Antibody variants against an Oceanobacillus helix-turn-helix protein

The starting design was an antibody Fv that sat with loops from both chains against the helices and turns of a helix-turn-helix protein from Oceanobacillus. All structures and outcomes here were predicted by computer, and none was tested experimentally.

Target: MSEIGDKLKKLREENGYTPEEIARELHFTKSVVWSYELGKREPSPKHLCQMAQLFGVTVDDILKEEKHKIVIDLQLDKTWEDYKLFVGHMELSKAEVEDAILLIKARRMVKSQTERRLNGSYGRRH

Starting design, numbered sequentially along each chain: VH: QITLKESGPTLVKPTQTLTLTCTFSGFSLSTKYVEDSWIRQPPGKALEWLALIDSDDDKYNNPSLKSRLTVTKDTSKNQVVLTMTNMDPVDTATYYCARRDYADLREYWGQGTLVTVSS VL: DIQMTQSPSSLSTSVGDRVTITCRASQGVEEELAWYQQKPGKAPKLLIYEASSLQSGVASRFSGSGSGTDFTFTISSLQPEDVATYFCQQLEYWPATFGQGTKLEIK

A model of the two together, with the target as the first chain:
């Protein structure tokens, strides 16, 4: 199974190209496009660069598998402690992470109290 | 079983137009990811790729001969047709049709037909 | 157009010998190179596709290697039925040009 071939086909279709148009623009045979999209051969570095440029993406965008989403629950200490967390280029210390969690909890408490007050004096939603 | 067979005249006079037909048996011309090509071979010489038409009906001609070549496909008859204008004795060759299937990576050739161009 | 130059143009060798035929492209064709066998009076038969991949039903004594501009076709141990003319073809660019051929004979 070729995820690269499926990705290239998706990018081609999203950009509104036919296989023939890719072949003509990049000056190689249409069968090269078919072979890549069918997963019969992997694209050369040269062809990856050409296709990336044509589609307006990076070679990394073509080569990367879909990233797995990771669920990190900041209320569970051991979940986030297994990761290095940054704001910009600055790695957060444990204390900085704990302060951020407390800030979020405090803001939610104020928001919850505000919503209770509004719901008690303002129209009910059915 | 898949077979290809070339048909058409075996003797053509200089300046005449050659029309060759490739008839496919054993599968439909509506097959995807295939290229149907015409190739010729003068006696004792190298193969020369002439033209192709693919499953999307895209056509490609050898640039050295492009104004002389027309390739068409008739899916109702399972036929691919080559027309070559202004024949000359140097065009004497065995003419082949061939199919390359990019989905199953198979290639099929006709037996070839010798076309002689002389007065 | 891409010129495909084969070497040697003819070769005569003995049963059991290793045979090597080369093909050079005038510019890079990646791995889009095929090798064909043609016996007298017959259509060419595809042996090797994409430079090194053996076509289904082809004997394992046949092999190919190379990429870019320089390609090699090898018969590891020549058999009597291998007497034929061998051609390379590039399929990276239109027109899909053939080499001039190498005639192989047994002495």

Heavy-chain Asp54, Asp56 and Asp58 formed salt bridges with target Lys30, while heavy-chain Tyr33 and Tyr102 lay against target Trp34. Light-chain residues 91 to 94 followed the target loop from His27 to Thr29, and light-chain Glu32 and Glu92 paired with target Arg41. Each variant was made from the working design, the best one up to that point.

1. Changing heavy-chain aspartate 54 to arginine, aspartate 58 to leucine, tyrosine 60 to arginine and leucine 105 to aspartate gave a large predicted loss. The variant could not be placed reliably on the target. Both aspartates had paired with target Lys30, so removing them and bringing in positive charge probably disrupted that site.

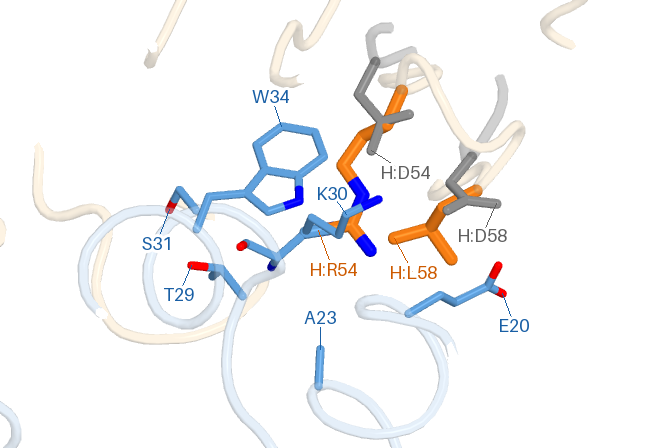
Heavy-chain aspartate 54 to arginine and aspartate 58 to leucine near target Glu20, Lys30 and Trp34, with old side chains gray, new ones orange and target residues blue. Each close-up shows one of several predicted models, with close polar atoms joined by dashes; the discussion ignores those that don't recur across predictions.

2. The predicted effect of heavy-chain aspartate 58 to arginine and alanine 103 to arginine, with light-chain glutamate 32 to glutamine and tyrosine 93 to histidine, was strongly negative. No dependable pose emerged. Acids that had paired with target Lys30 and Arg41 were gone, and the new arginines may have been repelled by target Lys30 and Lys40.

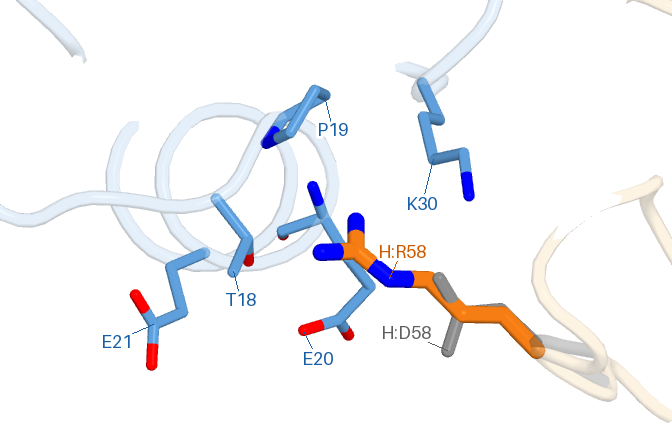
Heavy-chain aspartate 58 to arginine, overlaid on the earlier pose near target Glu20 and Lys30.

3. Heavy-chain valine 34 to threonine with light-chain leucine 91 to tyrosine left the prediction essentially unchanged, and neither edit was kept. Heavy-chain residue 34 only grazed target Trp34 in either form. Light-chain residue 91 hydrogen-bonded to target Thr29 through its backbone, which plausibly explains why another side chain was tolerated.

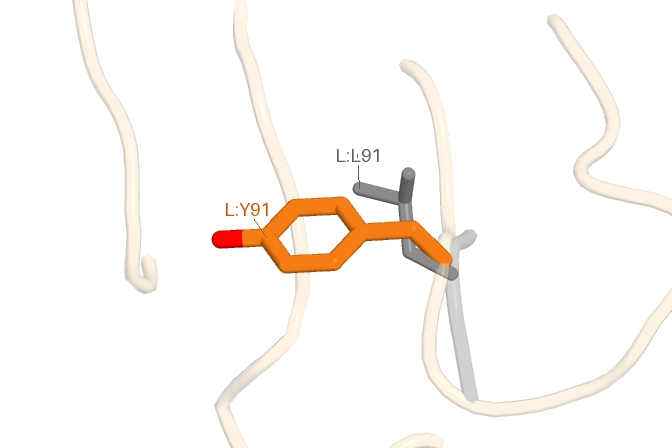
Light-chain leucine 91 to tyrosine, with no target residue near enough to draw.

4. A variant with heavy-chain aspartate 54 to leucine and aspartate 58 to histidine was far inferior by the score. Its placement was uncertain. With nothing else changed, at least one of these aspartates evidently mattered, most likely because neither replacement offered target Lys30 a negative charge.

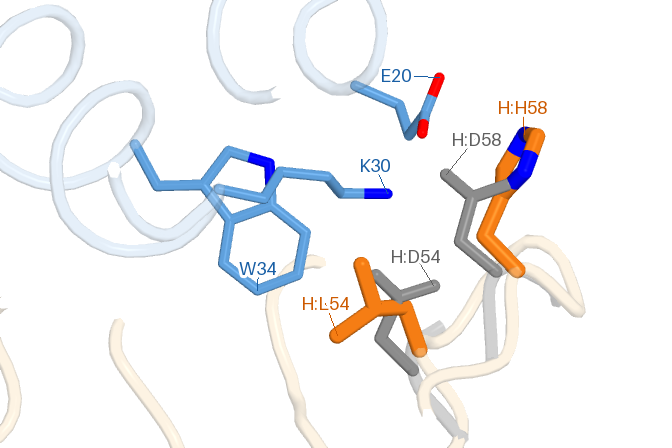
Heavy-chain aspartate 54 to leucine and aspartate 58 to histidine, overlaid on the earlier pose near target Glu20, Lys30 and Trp34.

5. Heavy-chain aspartate 56 to phenylalanine, tyrosine 60 to isoleucine, tyrosine 102 to tryptophan and leucine 105 to threonine together brought a large predicted loss. The new contacts could not be established. Possible causes include removing the acid that had paired with target Lys30 and crowding target Ser31 and Trp34 with a larger ring.

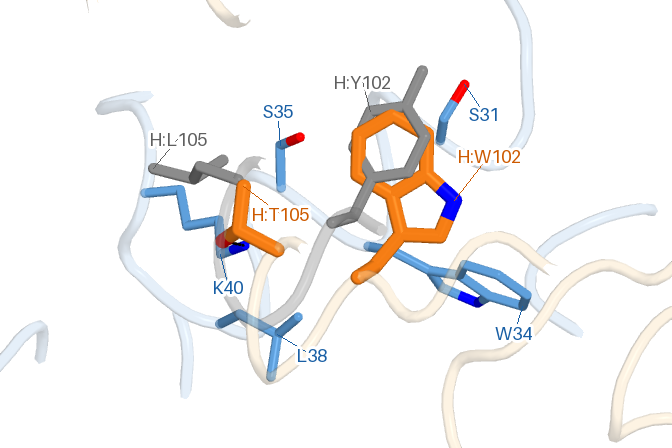
Heavy-chain tyrosine 102 to tryptophan and leucine 105 to threonine near target Ser31, Trp34 and Lys40.

6. Heavy-chain aspartate 36 to valine, tyrosine 60 to glutamate and alanine 103 to glutamate, with light-chain glutamate 31 to serine, gave a predicted gain and became the working design. Heavy-chain Tyr60 had scarcely reached the target, whereas Glu60 formed a salt bridge with target Arg24, despite the like charge of target Glu20 nearby. Heavy-chain Glu103 kept the backbone hydrogen bond to target Lys40, Val36 made no lasting contact, and light-chain Ser31 only brushed target Arg41. The new bridge may have helped, although heavy-chain Tyr102 lost its hydrogen bond to target Ser31.

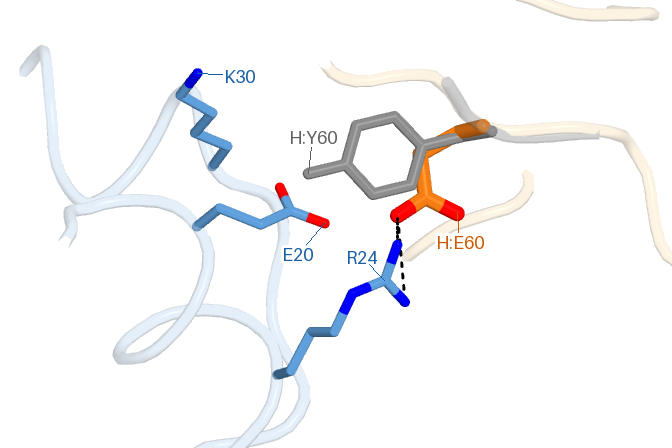
Heavy-chain tyrosine 60 to glutamate near target Glu20, Arg24 and Lys30.

7. For heavy-chain tyrosine 33 to methionine, lysine 59 to glutamate and glutamate 60 to glutamine, with light-chain leucine 91 to tyrosine, the predicted effect was negative. Heavy-chain Met33 still met target Trp34 but no longer Leu38. The neutral glutamine gave up the salt bridge to target Arg24, and light-chain Glu50 lost its own to target Arg41. New contacts, including a backbone hydrogen bond from heavy-chain Glu59 to target Arg24, apparently did not compensate.

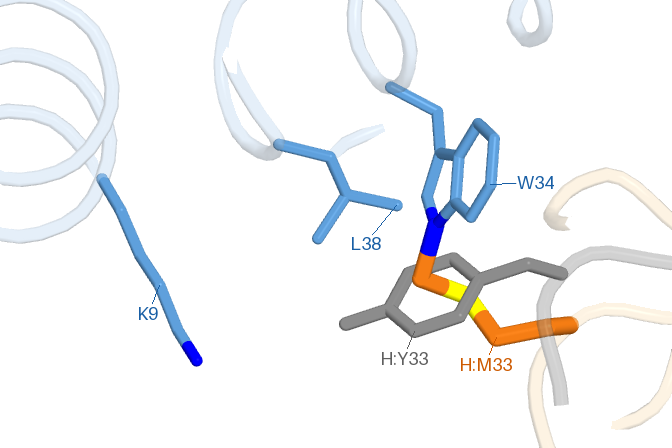
Heavy-chain tyrosine 33 to methionine near target Trp34 and Leu38.

8. The variant with heavy-chain tyrosine 102 to isoleucine and light-chain glutamate 32 to tyrosine was superior by the score and was carried forward. The isoleucine stayed against target Ser31 and Trp34 and also reached Ser35. Light-chain Tyr32 gave up the salt bridge to target Arg41 but rested against target Ser31, Val32 and Arg41, hydrogen-bonding to the serine. Broader packing may have outweighed the lost charge pair, though neither edit was tested alone.

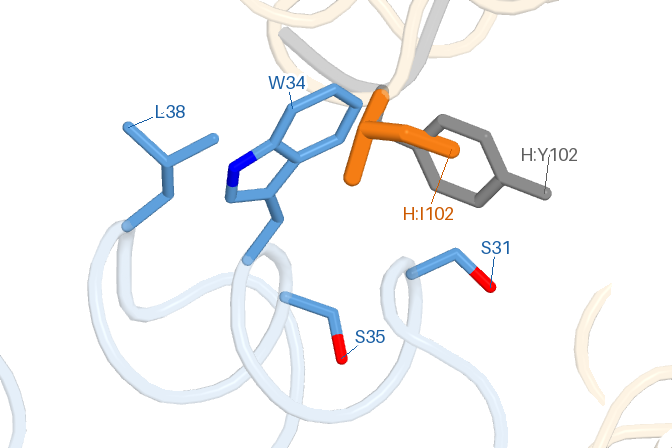
Heavy-chain tyrosine 102 to isoleucine near target Ser31, Trp34 and Ser35.

9. Changing heavy-chain tyrosine 33 to isoleucine, serine 55 to valine, lysine 59 to tryptophan and isoleucine 102 to leucine produced a large predicted loss. No trustworthy pose was found. Heavy-chain residues 33 and 102 had both leaned on target Trp34, so reshaping them together may have spoiled the fit around its ring.

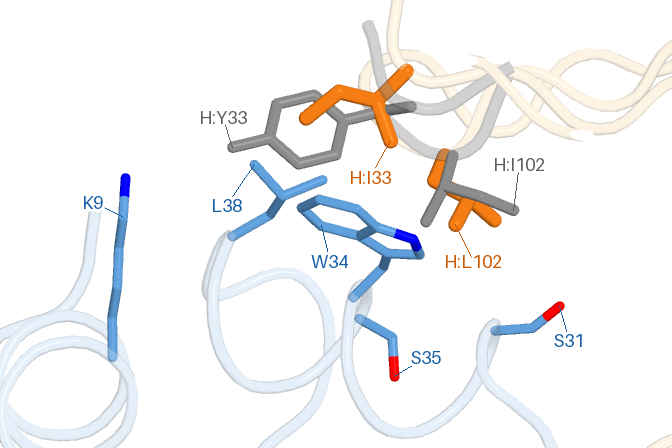
Heavy-chain isoleucine 102 to leucine and tyrosine 33 to isoleucine near target Ser31, Trp34 and Leu38.

10. Heavy-chain isoleucine 102 to tyrosine with light-chain tyrosine 93 to leucine was far inferior by the score. Heavy-chain Tyr102 did not reach target Ser35, and light-chain Leu93 kept target Phe28 but lost His27. Light-chain Tyr32 also shifted from target Ser31 to Tyr36. Leucine may be a poor substitute for a ring beside this aromatic target loop, but the two edits were not separated.

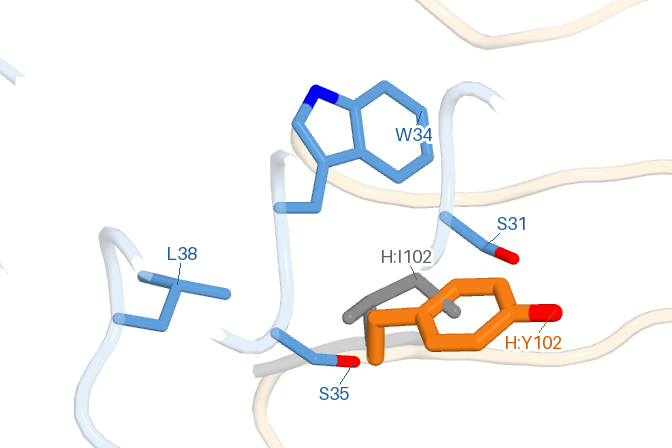
Heavy-chain isoleucine 102 to tyrosine near target Ser31, Trp34 and Ser35.

11. The predicted effect of heavy-chain aspartate 56 to tryptophan and aspartate 58 to tryptophan, with light-chain glutamate 50 to aspartate and leucine 91 to glutamine, was strongly negative. The complex could not be modelled with confidence. Bulky neutral rings probably suited target Lys30 poorly, and the shorter light-chain acid may have fallen short of target Arg41, which Glu50 had bridged.

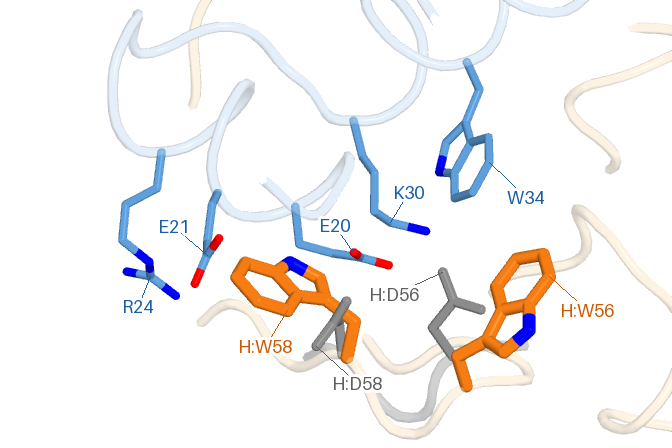
Heavy-chain aspartates 56 and 58 to tryptophan near target Glu20, Lys30 and Trp34.

12. Heavy-chain isoleucine 102 to tyrosine, with light-chain tyrosine 32 to proline, tryptophan 94 to tyrosine and alanine 96 to leucine, was about level by the score and was not adopted. Light-chain Pro32 retained only target Arg41, and heavy-chain Tyr102 lost target Ser35. Light-chain Tyr94, however, stayed against target Thr29 and added a hydrogen bond to the backbone of target Lys30, perhaps offsetting those losses.

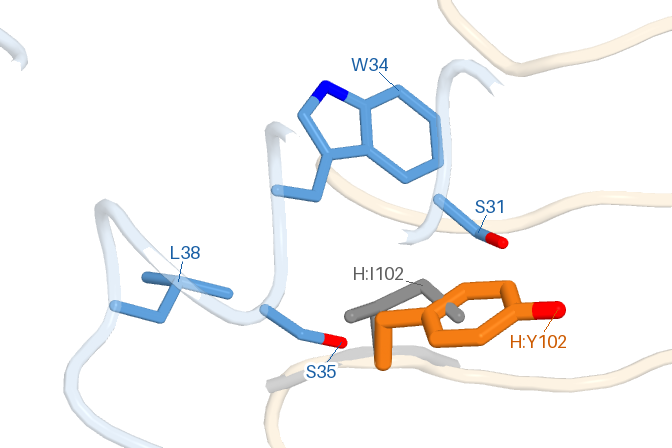
Heavy-chain isoleucine 102 to tyrosine beside target Ser31, Trp34 and Ser35.

13. Heavy-chain aspartate 56 to glutamate and glutamate 103 to phenylalanine, with light-chain leucine 91 to glutamine and tyrosine 93 to aspartate, led to a large predicted loss. The first three positions kept their contacts, but light-chain Asp93 lost target Phe28, suggesting that a small charged group suited that ring poorly. Light-chain Glu92 also lost its salt bridge to target Arg41.

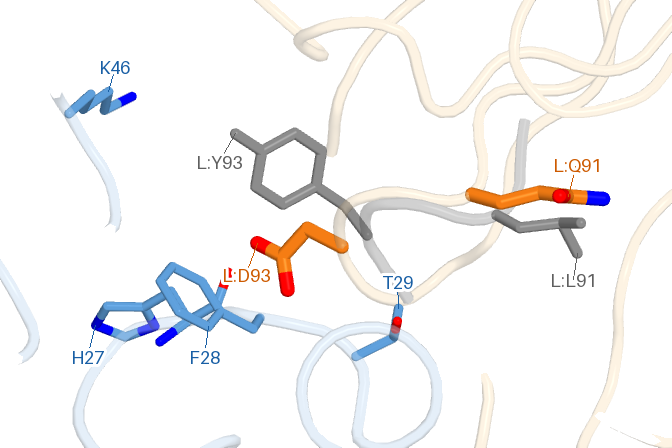
Light-chain tyrosine 93 to aspartate and leucine 91 to glutamine near target His27, Phe28 and Thr29.

14. For heavy-chain glutamate 60 to arginine and isoleucine 102 to tyrosine, with light-chain glutamate 92 to leucine and tryptophan 94 to tyrosine, the predicted effect was positive, making this the working design. Heavy-chain Arg60 switched the salt bridge from target Arg24 to Glu20, while lying against the like-charged Arg24. Light-chain Leu92 traded polar contacts with target Arg41 and His47 for nonpolar packing against Phe28, keeping its backbone bond to target Thr29. Light-chain Tyr94 again bonded to the backbone of target Lys30. Together these apparently outweighed heavy-chain Tyr102 losing target Ser35. Light-chain Tyr32 moved from target Ser31 to Tyr36, as in variants 10 and 13, so that shift alone probably did not explain their losses.

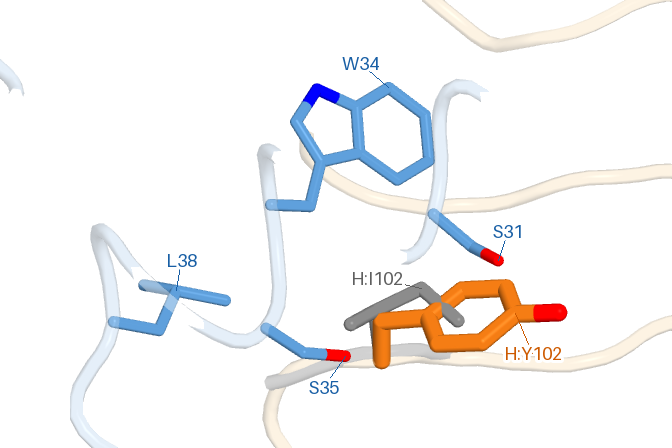
Heavy-chain isoleucine 102 to tyrosine with target Ser31, Trp34, Ser35 and Leu38.

15. Heavy-chain tyrosine 33 to lysine with light-chain tyrosine 32 to leucine gave a large predicted loss. The lysine still lay against target Trp34 and Leu38, though its charge may have been unwelcome on that nonpolar patch. The leucine kept target Arg41 but lost Val32 and, lacking a hydroxyl, the hydrogen bond to target Tyr36. Light-chain Glu30 replaced Glu50 in pairing with target Arg41.

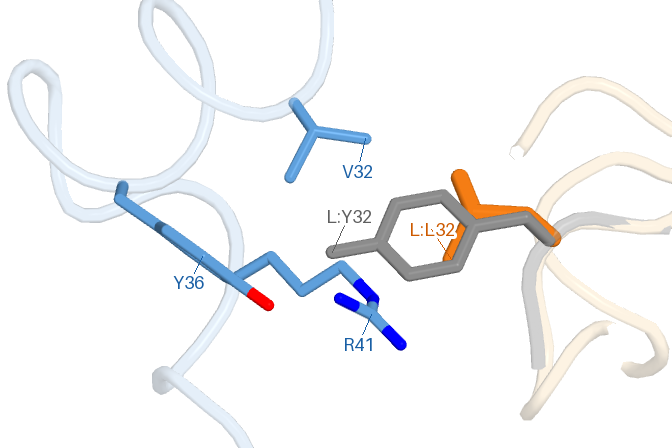
Light-chain tyrosine 32 to leucine near target Val32, Tyr36 and Arg41.

16. A variant combining heavy-chain arginine 60 to tyrosine and glutamate 103 to alanine with light-chain tyrosine 32 to glutamate and tyrosine 94 to glycine was far inferior by the score. The salt bridge to target Glu20 disappeared, as did the tyrosines' hydrogen bonds to target Tyr36 and Lys30, and the glycine hardly met target Thr29. Light-chain Glu32 regained its bridge to target Arg41, seemingly too little in return.

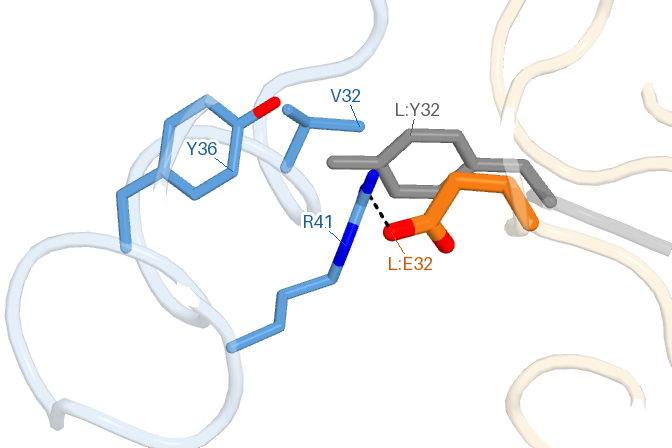
Light-chain tyrosine 32 to glutamate near target Val32, Tyr36 and Arg41.

17. Heavy-chain glutamate 35 to aspartate and arginine 60 to glutamate, with light-chain glutamate 30 to asparagine and tyrosine 94 to lysine, had a strongly negative predicted effect. Heavy-chain Asp35 made no lasting contact, and Glu60 faced the like charge of target Glu20, this time without bridging to Arg24. Light-chain Asn30 lost the hydrogen bonds to target Ser44 and His47, and light-chain Lys94 the one to target Lys30. Repulsion and lost bonds probably both contributed.

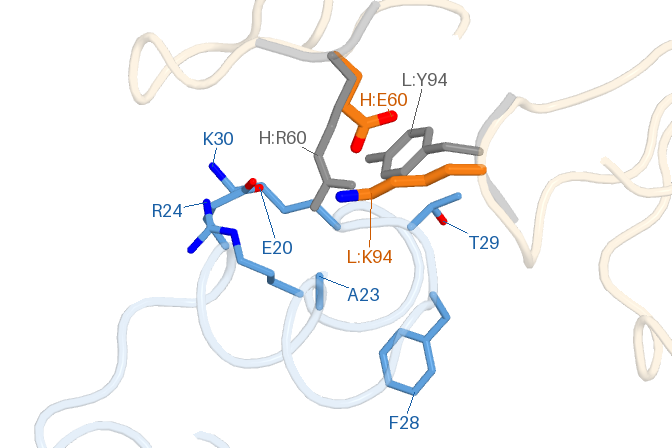
Light-chain tyrosine 94 to lysine and heavy-chain arginine 60 to glutamate near target Glu20, Arg24, Thr29 and Lys30.

Variant 14 was the best overall, a large predicted gain over the start with a confidently modelled interface. Its accumulated edits left heavy-chain Val36, Arg60 and Glu103 and light-chain Ser31, Tyr32, Leu92 and Tyr94.

Final design: VH: QITLKESGPTLVKPTQTLTLTCTFSGFSLSTKYVEVSWIRQPPGKALEWLALIDSDDDKRNNPSLKSRLTVTKDTSKNQVVLTMTNMDPVDTATYYCARRDYEDLREYWGQGTLVTVSS VL: DIQMTQSPSSLSTSVGDRVTITCRASQGVESYLAWYQQKPGKAPKLLIYEASSLQSGVASRFSGSGSGTDFTFTISSLQPEDVATYFCQQLLYYPATFGQGTKLEIK

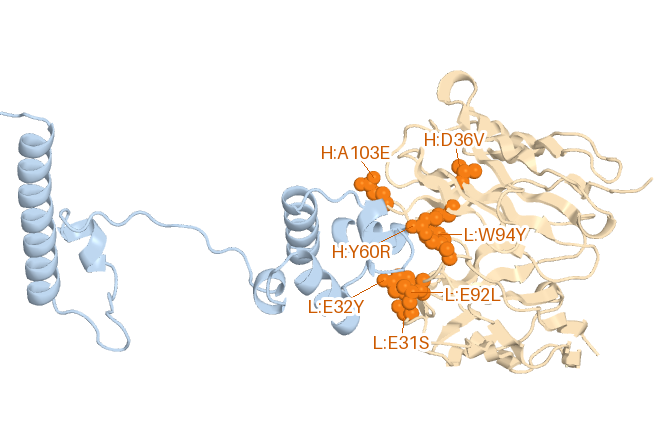
The whole final complex, with the target pale blue, the binder pale orange and side chains that differ from the start as orange spheres.

The predictions favored aspartates at heavy-chain 54, 56 and 58 around target Lys30, and heavy-chain Tyr33 with tyrosine or isoleucine at 102 against target Trp34. At heavy-chain 60, either charge appeared in a gain when it found a partner in target Glu20 or Arg24. On the light chain, they favored tyrosines at 32 and 94, which combined packing with hydrogen bonding, leucine at 92 against target Phe28, and glutamates at 30 and 50 facing target Ser44, His47 and Arg41. Light-chain 91 and heavy-chain 103 bonded through their backbones and seemed less particular.

The predictions argued against removing the acids around target Lys30 or replacing the tyrosines at heavy-chain 33 and light-chain 93. Because every variant combined edits, these preferences remain inferences, with the clearest support for keeping heavy-chain Asp54 and Asp58 as a pair.